Fitting a nanobody to a plant phospholipase A2

A glutamine stands out on one helix of our target, a phospholipase A2 from a flowering plant. In the starting model, all three binding loops of a nanobody (CDR1, CDR2 and CDR3) reach this one residue.

Target: MGGRGRAHGSSAMLLLFALLLSLVPSEGASPSRSRQQQVPCSKSCVAENCHTVGIRYGKYCGVGWTGCPGEKPCDELDACCKVHDECVGKQGVLNVECHEKFKGCIKKVKKSGKAGFSRKCPYETAMPTMIQGMDVAILFSQLGNKNIEL

Starting nanobody: QVQLQESGGGLVQAGGSLRLSCAASGQNLSNYVFGWFRQAPGKEREFVALIMWVFGFTYYADSVQGRFTISRDNAETTVYLQMNSLKPEDTAVYYCAANDSFGKLTEKAFDYWGQGTQVTVSS

Co-folded model of the target and the binder:
């Protein structure tokens, strides 16, 4: 591994930007671990932008997208997102363990063979989109730690 | 589950350009991360570039950043490596590789490999 093999492309910054900007107001608003979020919460099961980093799925899946307190997830994939939202809320969006656990959760749902709530964003579309989004987040979390071997 | 076939290698003068192609076949290609690796004689295989199929995120080794561009063509299920400003140290066998996104993203997680294509950059 080269110690200077950092990603510098606009695509890398765009994806990290999308993952972080939706969760982070400007740093002047709340510099502590207890961030003040102005993110609207969802009570509806949606399915939008299924092939992009801007995916919104169920109530809990998506950058800048989360379910209102107490809302039942729309399906088992959405439940994985709920747990991930809670993990990153406590540990921060750069916590690799949160992202790896999310991928693990998705893999279990895939193995179950169950269909999701949406025909517009079937699991065959939604799961790769979310997993690859997590791979980007993991890459960016590890660039400063120099743990990535590709 | 995925098969990879490289093409486009050859001999080129320093400063020149070359485009490698990797034809991918298999099911659920959107589940995969694709990459290019290279191996010079007597050296270990090293990472060059990757692309995530779903939304085209790319990542490059420092040694090729700004000179090489990885891209994809959904219609023909092909991954490309455009190599510009080639240097003699770019001489290597270039391999296309694929990683199932449901695995870990590490060099050890790339399970599918092409046969390689030789790139030789003369001074």
């Amino acid at each position: 591994m080269g110690g200077r093999g950092r990603a510098h492309g606009s695509s890398a910054m765009l994806l990290l930007f999308a993952l972080l900007l939706s969760l982070v107001p400007s740093e002047g608003a709340s510099p502590s671990r207890s961030r003040q979020q102005q993110v609207p919460c969802s009570k509806s099961c949606v399915a939008e932008n299924c092939h992009t980093v801007g995916i919104r799925y169920g109530k809990y899946c998506g950058v800048g997208w989360t379910g209102c307190p107490g809302e039942k997830p729309c399906d088992e994939l959405d439940a994985c997102c709920k747990v991930h939202d809670e993990c990153v809320g406590k540990q921060g969006v750069l916590n690799v363990e949160c992202h790896e656990k999310f991928k693990g959760c998705i893999k279990k749902v895939k193995k179950s063979g169950k269909a999701g709530f949406s025909r517009k964003c079937p699991y065959e579309t939604a799961m790769p989109t979310m997993i690859q989004g997590m791979d980007v987040a993991i890459l960016f979390s590890q660039l400063g730690n120099k743990n990535i071997e590709l | 589950q995925v098969q990879l076939q490289e093409s486009g290698g050859g001999l080129v003068q320093a400063g020149g350009s070359l485009r490698l192609s990797c034809a991918a076949s298999g099911q659920n290609l959107s589940n995969y991360v694709f990459g290019w690796f290279r191996q010079a004689p007597g050296k270990e295989r090293e990472f060059v570039a990757l692309i995530m199929w779903v939304f085209g995120f790319t990542y490059y080794a420092d040694s090729v950043q700004g000179r090489f561009t990885i891209s994809r063509d959904n219609a023909e299920t092909t991954v490309y490596l455009q190599m510009n400003s080639l240097k003699p140290e770019d001489t290597a066998v270039y391999y296309c590789a694929a990683n199932d996104s449901f695995g870990k993203l590490t060099e050890k997680a790339f399970d599918y490999w092409g046969q390689g294509t030789q790139v030789t950059v003369s001074s």

That glutamine is target Gln132, counting sequentially along each chain rather than by an antibody scheme. Every structure and binding effect here is a computed estimate, not a measurement. Each mutant makes one replacement in the working design, the best binder so far.

Which way does K104S, in CDR3, move binding? Result: predicted binding improves greatly, and this becomes the working design. Binder Lys104 has no stable partner, and serine only grazes target Gln142, but the nanobody shifts. Its Ser30 and Asn31 meet target Pro128, its Tyr32 gains a backbone hydrogen bond to target Gln132 as Ser30 loses one, and its Phe37 leaves target Leu150. Shedding a long, charged side chain may permit the new fit.

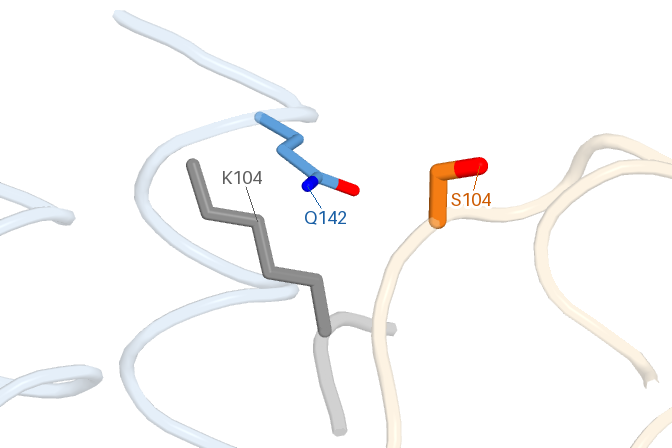
K104S near target Gln142, with the old binder overlaid on the new pose, the old side chain gray, the new one orange and the target blue. Each close-up shows one of several predicted models, with close polar atoms joined by dashes; the discussion ignores those that don't recur across predictions.

Does F102K, also in CDR3, damage the interface? Result: yes, binding is predicted to suffer badly. Binder Phe102 rests against target Asp135, Ile138, Leu139 and Gln142, with backbone hydrogen bonds to target Lys103 and Asp135. The lysine mutant cannot be placed reliably, perhaps because a charge is a poor substitute for a ring on this partly greasy patch.

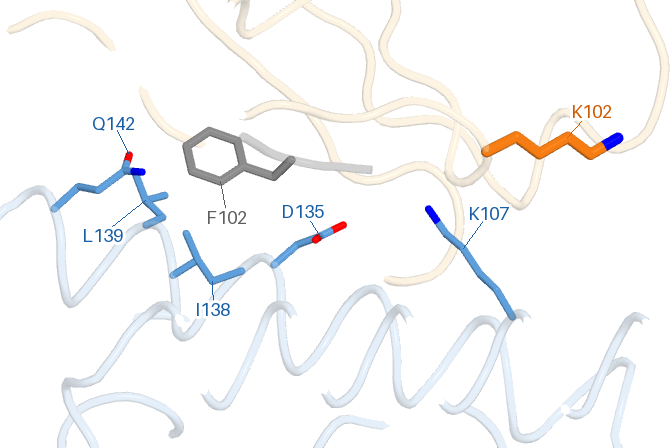
F102K overlaid on the earlier pose, with target Asp135, Ile138, Leu139 and Gln142.

Would N31D, in CDR1, loosen the nanobody's grip? Result: no, the modelled grip stays about the same, and the binder keeps Asn31. The asparagine touches target Pro128 and makes a backbone hydrogen bond to target Gln132. Aspartate trades these for a salt bridge to target Lys110, apparently an even exchange.

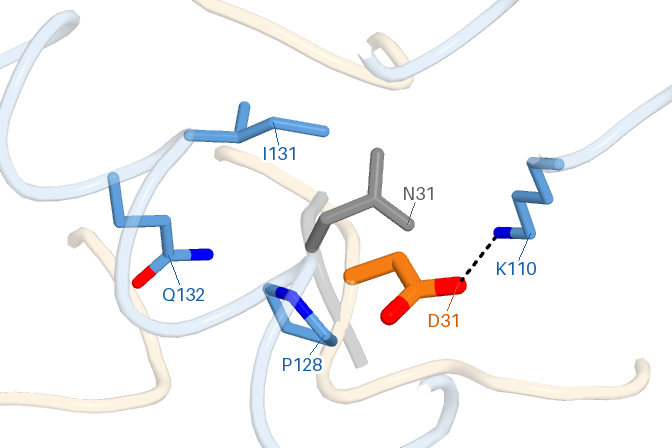
N31D with target Lys110, Pro128 and Gln132.

Does N31Q do anything to binding? Result: not really, it is predicted to be neutral and is set aside. Glutamine keeps the asparagine's contacts and adds a hydrogen bond to target Lys110, while binder Ser30 leaves target Pro128. Neither way of reaching that lysine pays, possibly because water competes for it.

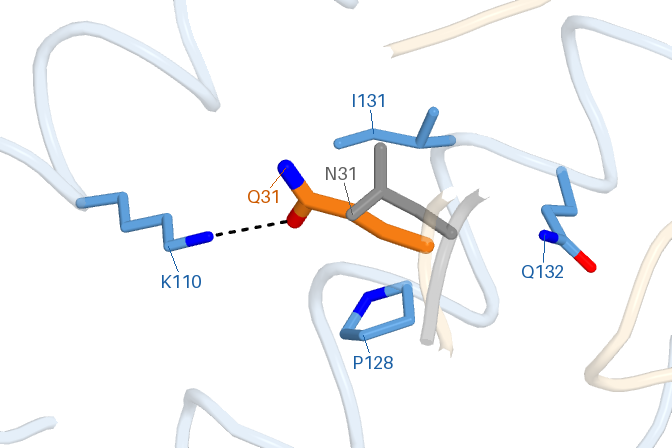
N31Q with target Lys110, Pro128 and Gln132.

In which direction does F55I, in CDR2, take binding? Result: computed binding improves, and Ile55 joins the working design. Phenylalanine lies against target Thr52, Val53, Thr129, Gln132 and Gly133. Isoleucine gives up Thr52 and Gly133 but gains a backbone hydrogen bond to Gln132, as does binder Ser30. A more compact hydrophobic side chain may help the loops settle around the glutamine.

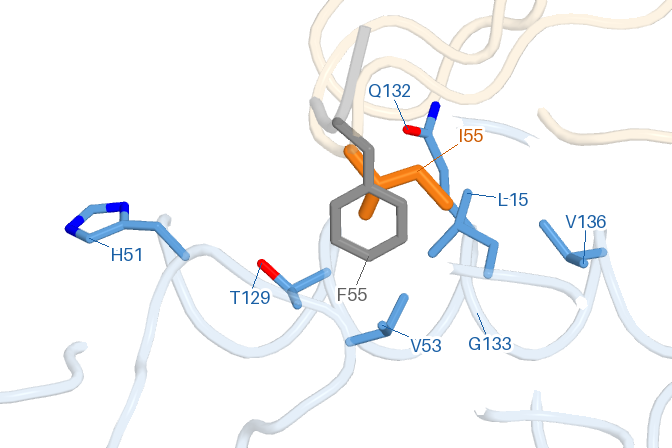
F55I with target Val53, Thr129, Gln132 and Gly133.

Is S30R, in CDR1, harmful to the interface? Result: no, predicted binding holds, though without a gain Ser30 stays. Arginine keeps the backbone hydrogen bond to target Gln132, loses the contact with target Pro128 and finds no partner for its charge.

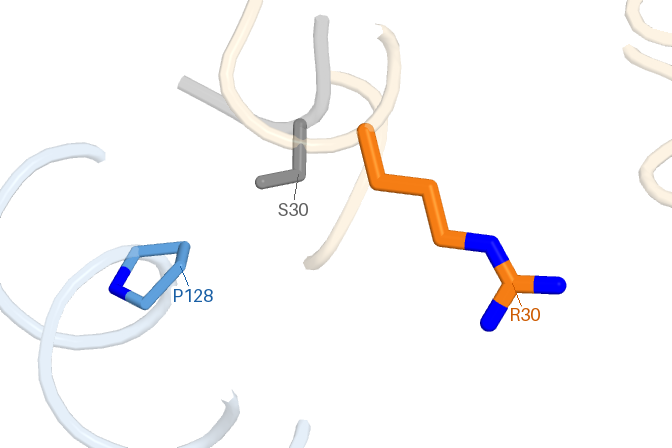
S30R beside target Pro128.

Would the nanobody lose grip with S101G, in CDR3? Result: yes, its modelled grip loosens sharply. Binder Ser101 hydrogen-bonds to target Lys103 and Lys107, whereas glycine manages only a backbone bond to Lys103. The nanobody moves, and its Phe102 loses a bond to target Asp135 and contact with target Ile138. The missing hydroxyl and a floppier loop could both contribute.

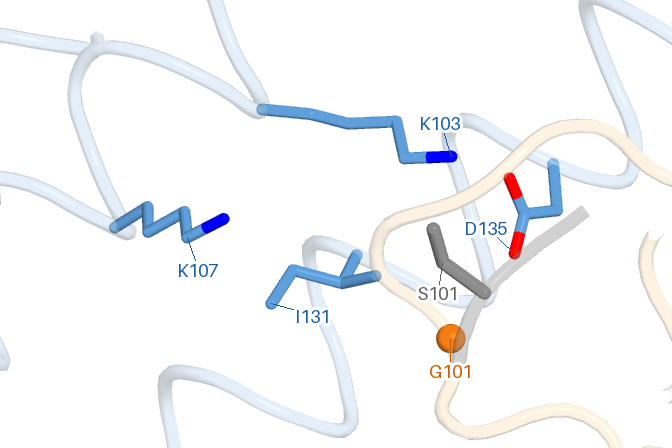
S101G with target Lys103, Lys107 and Asp135.

Does S30D make any difference? Result: hardly any is predicted, so the working design stands. Like serine, aspartate touches target Pro128 and makes a backbone hydrogen bond to target Gln132. That bond survives with every side chain tried here, which may explain the position's tolerance.

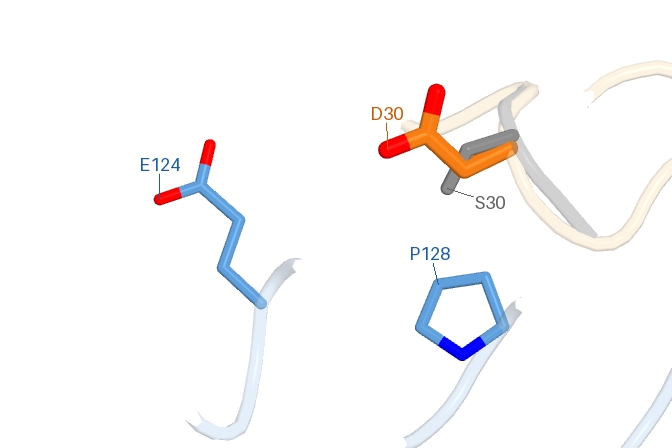
S30D with target Glu124 and Pro128.

Does binding go up or down with G103P, in CDR3? Result: predicted binding deteriorates. Proline retains glycine's backbone hydrogen bond to target Gln142, but the neighbouring binder Phe102 loses its own to target Lys103. Proline's ring restricts the backbone and may distort the loop.

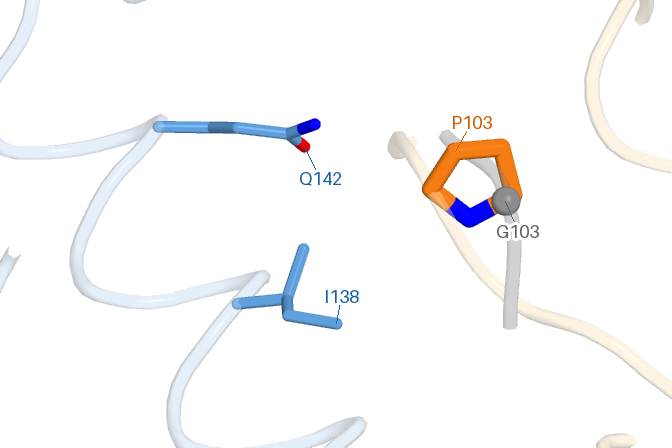
G103P with target Ile138 and Gln142.

Does S104N hurt the interface? Result: yes, computed binding suffers heavily. Serine's light touch on target Gln142 disappears, and asparagine makes no lasting contact. The nanobody repositions, its Ser30 and Asn31 leave target Pro128, and Asn31 loses its bond to target Gln132. Since lysine also fares poorly here, small size seems to matter more than simply lacking a charge.

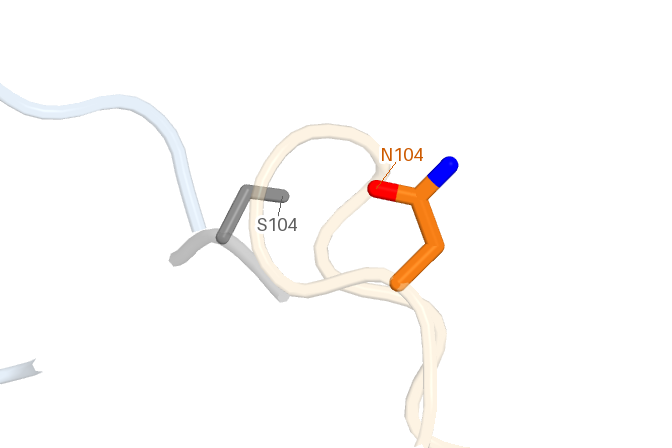
S104N with the old binder overlaid on the new pose and no target residue near enough to draw.

Would F102D cost the nanobody its grip? Result: yes, the predicted grip is far looser. Aspartate abandons the ring's patch around target Ile138 and Leu139 and sits against target Lys107 in a shifted complex, while binder Ser101 loses its bond to target Lys103. Both charges fail at this position, suggesting a need for hydrophobic bulk.

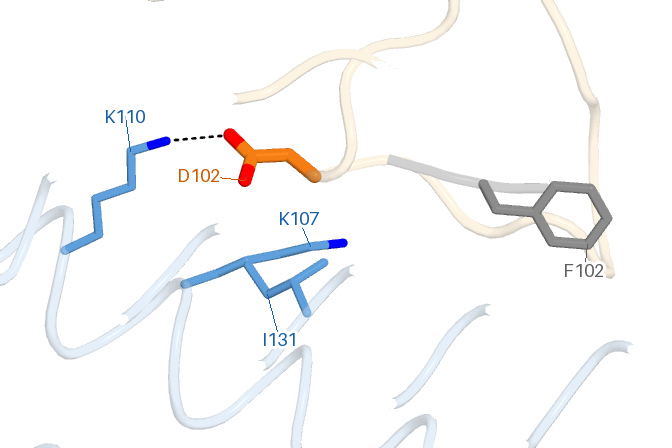
F102D with target Lys107, Lys110 and Ile131, the old binder overlaid on the new pose.

Does I55L affect binding at all? Result: not really, it is modelled as neutral, and the binder keeps Ile55. Leucine swaps target Thr129 for Thr52 while still touching target Val53 and bonding to Gln132. Either aliphatic shape seems to serve.

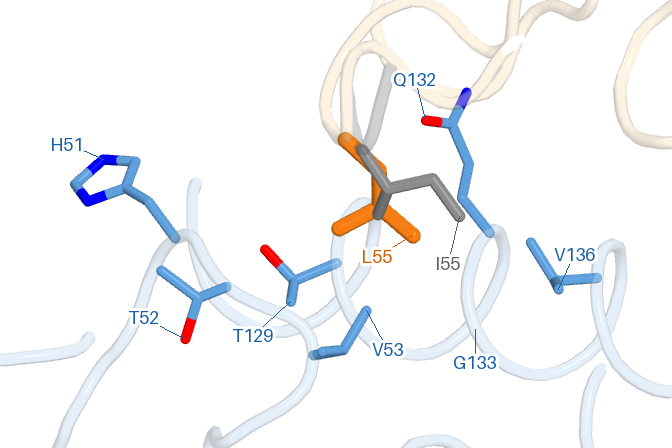
I55L with target Thr52, Val53, Thr129 and Gln132.

Which way does binding go with W53F, in CDR2? Result: predicted binding declines. Both aromatic residues make a backbone hydrogen bond to target Gln132, but the nanobody shifts and its Ser101 loses a bond to target Lys103. The local contacts do not explain why the larger ring matters.

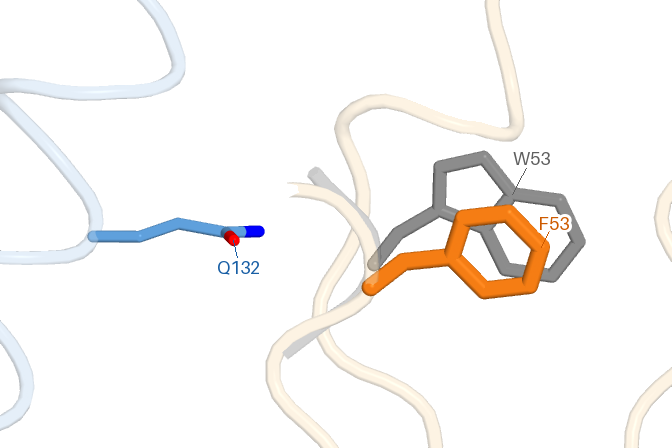
W53F beside target Gln132.

Is the interface worse off with I55T? Result: yes, binding is expected to suffer. Threonine keeps the backbone hydrogen bond to target Gln132 but loses isoleucine's packing against target Val53, Thr129 and Gln132. It is probably too small and polar for this spot.

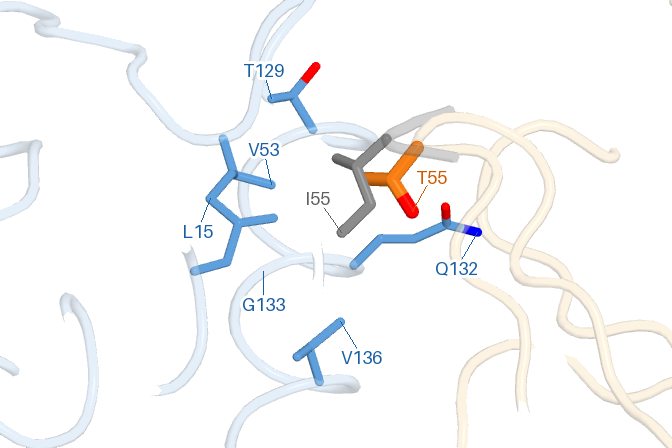
I55T with target Val53, Thr129 and Gln132.

Would V54A, in CDR2, weaken the grip? Result: no, the modelled grip tightens, and Ala54 enters the working design. Valine touches target Thr129, whereas alanine touches target Pro128, and both make a backbone hydrogen bond to target Gln132. Binder Ser30 and Asn31 lose contact with Pro128, and Asn31 loses its bond to Gln132. The contacts alone do not explain the gain, though reduced crowding might.

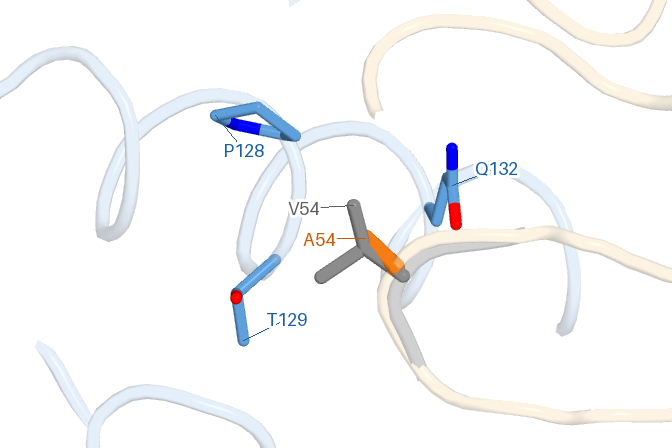
V54A with target Pro128, Thr129 and Gln132.

Does G56Q, next along CDR2, change anything? Result: not really, predicted binding is about level, and the binder keeps Gly56. Neither residue engages the target consistently. Binder Trp53 loses its backbone bond to target Gln132 at no evident cost.

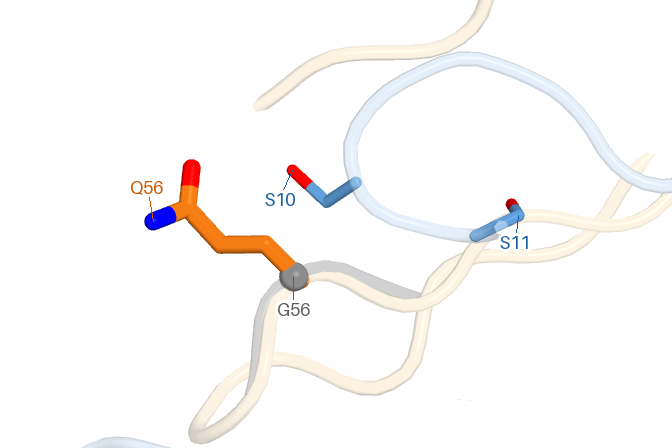
G56Q with target Ser10 and Ser11.

The best design overall is K104S+F55I+V54A, predicted to bind far better than the starting nanobody, with a confidently modelled interface.

Final nanobody: QVQLQESGGGLVQAGGSLRLSCAASGQNLSNYVFGWFRQAPGKEREFVALIMWAIGFTYYADSVQGRFTISRDNAETTVYLQMNSLKPEDTAVYYCAANDSFGSLTEKAFDYWGQGTQVTVSS

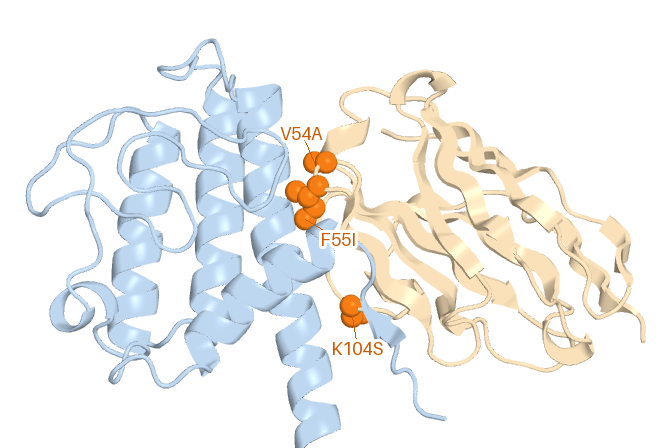
The whole final complex, with the target pale blue, the binder pale orange and the K104S+F55I+V54A side chains as orange spheres.

What does this target want? The predictions favor a binder that surrounds target Gln132 with backbone hydrogen bonds, here from binder positions 30, 32, 53, 54 and 55. In CDR2 they prefer tryptophan to phenylalanine at 53, alanine to valine at 54, and isoleucine or leucine at 55. Binder Met52, Phe57, Tyr59 and Leu105, all untested, together cover a hydrophobic stretch of target Val136, Leu139, Phe140 and Leu143.

In CDR3, the predictions favor serine at 101 to bond with target Lys103 and Asp135, phenylalanine at 102 against target Ile138 and Leu139, glycine at 103 and a small residue such as serine at 104. New charges or polar contacts at binder positions 30 and 31 bring no predicted benefit. The replacements to avoid are threonine at 55, glycine at 101, a charge at 102, proline at 103 and larger side chains at 104.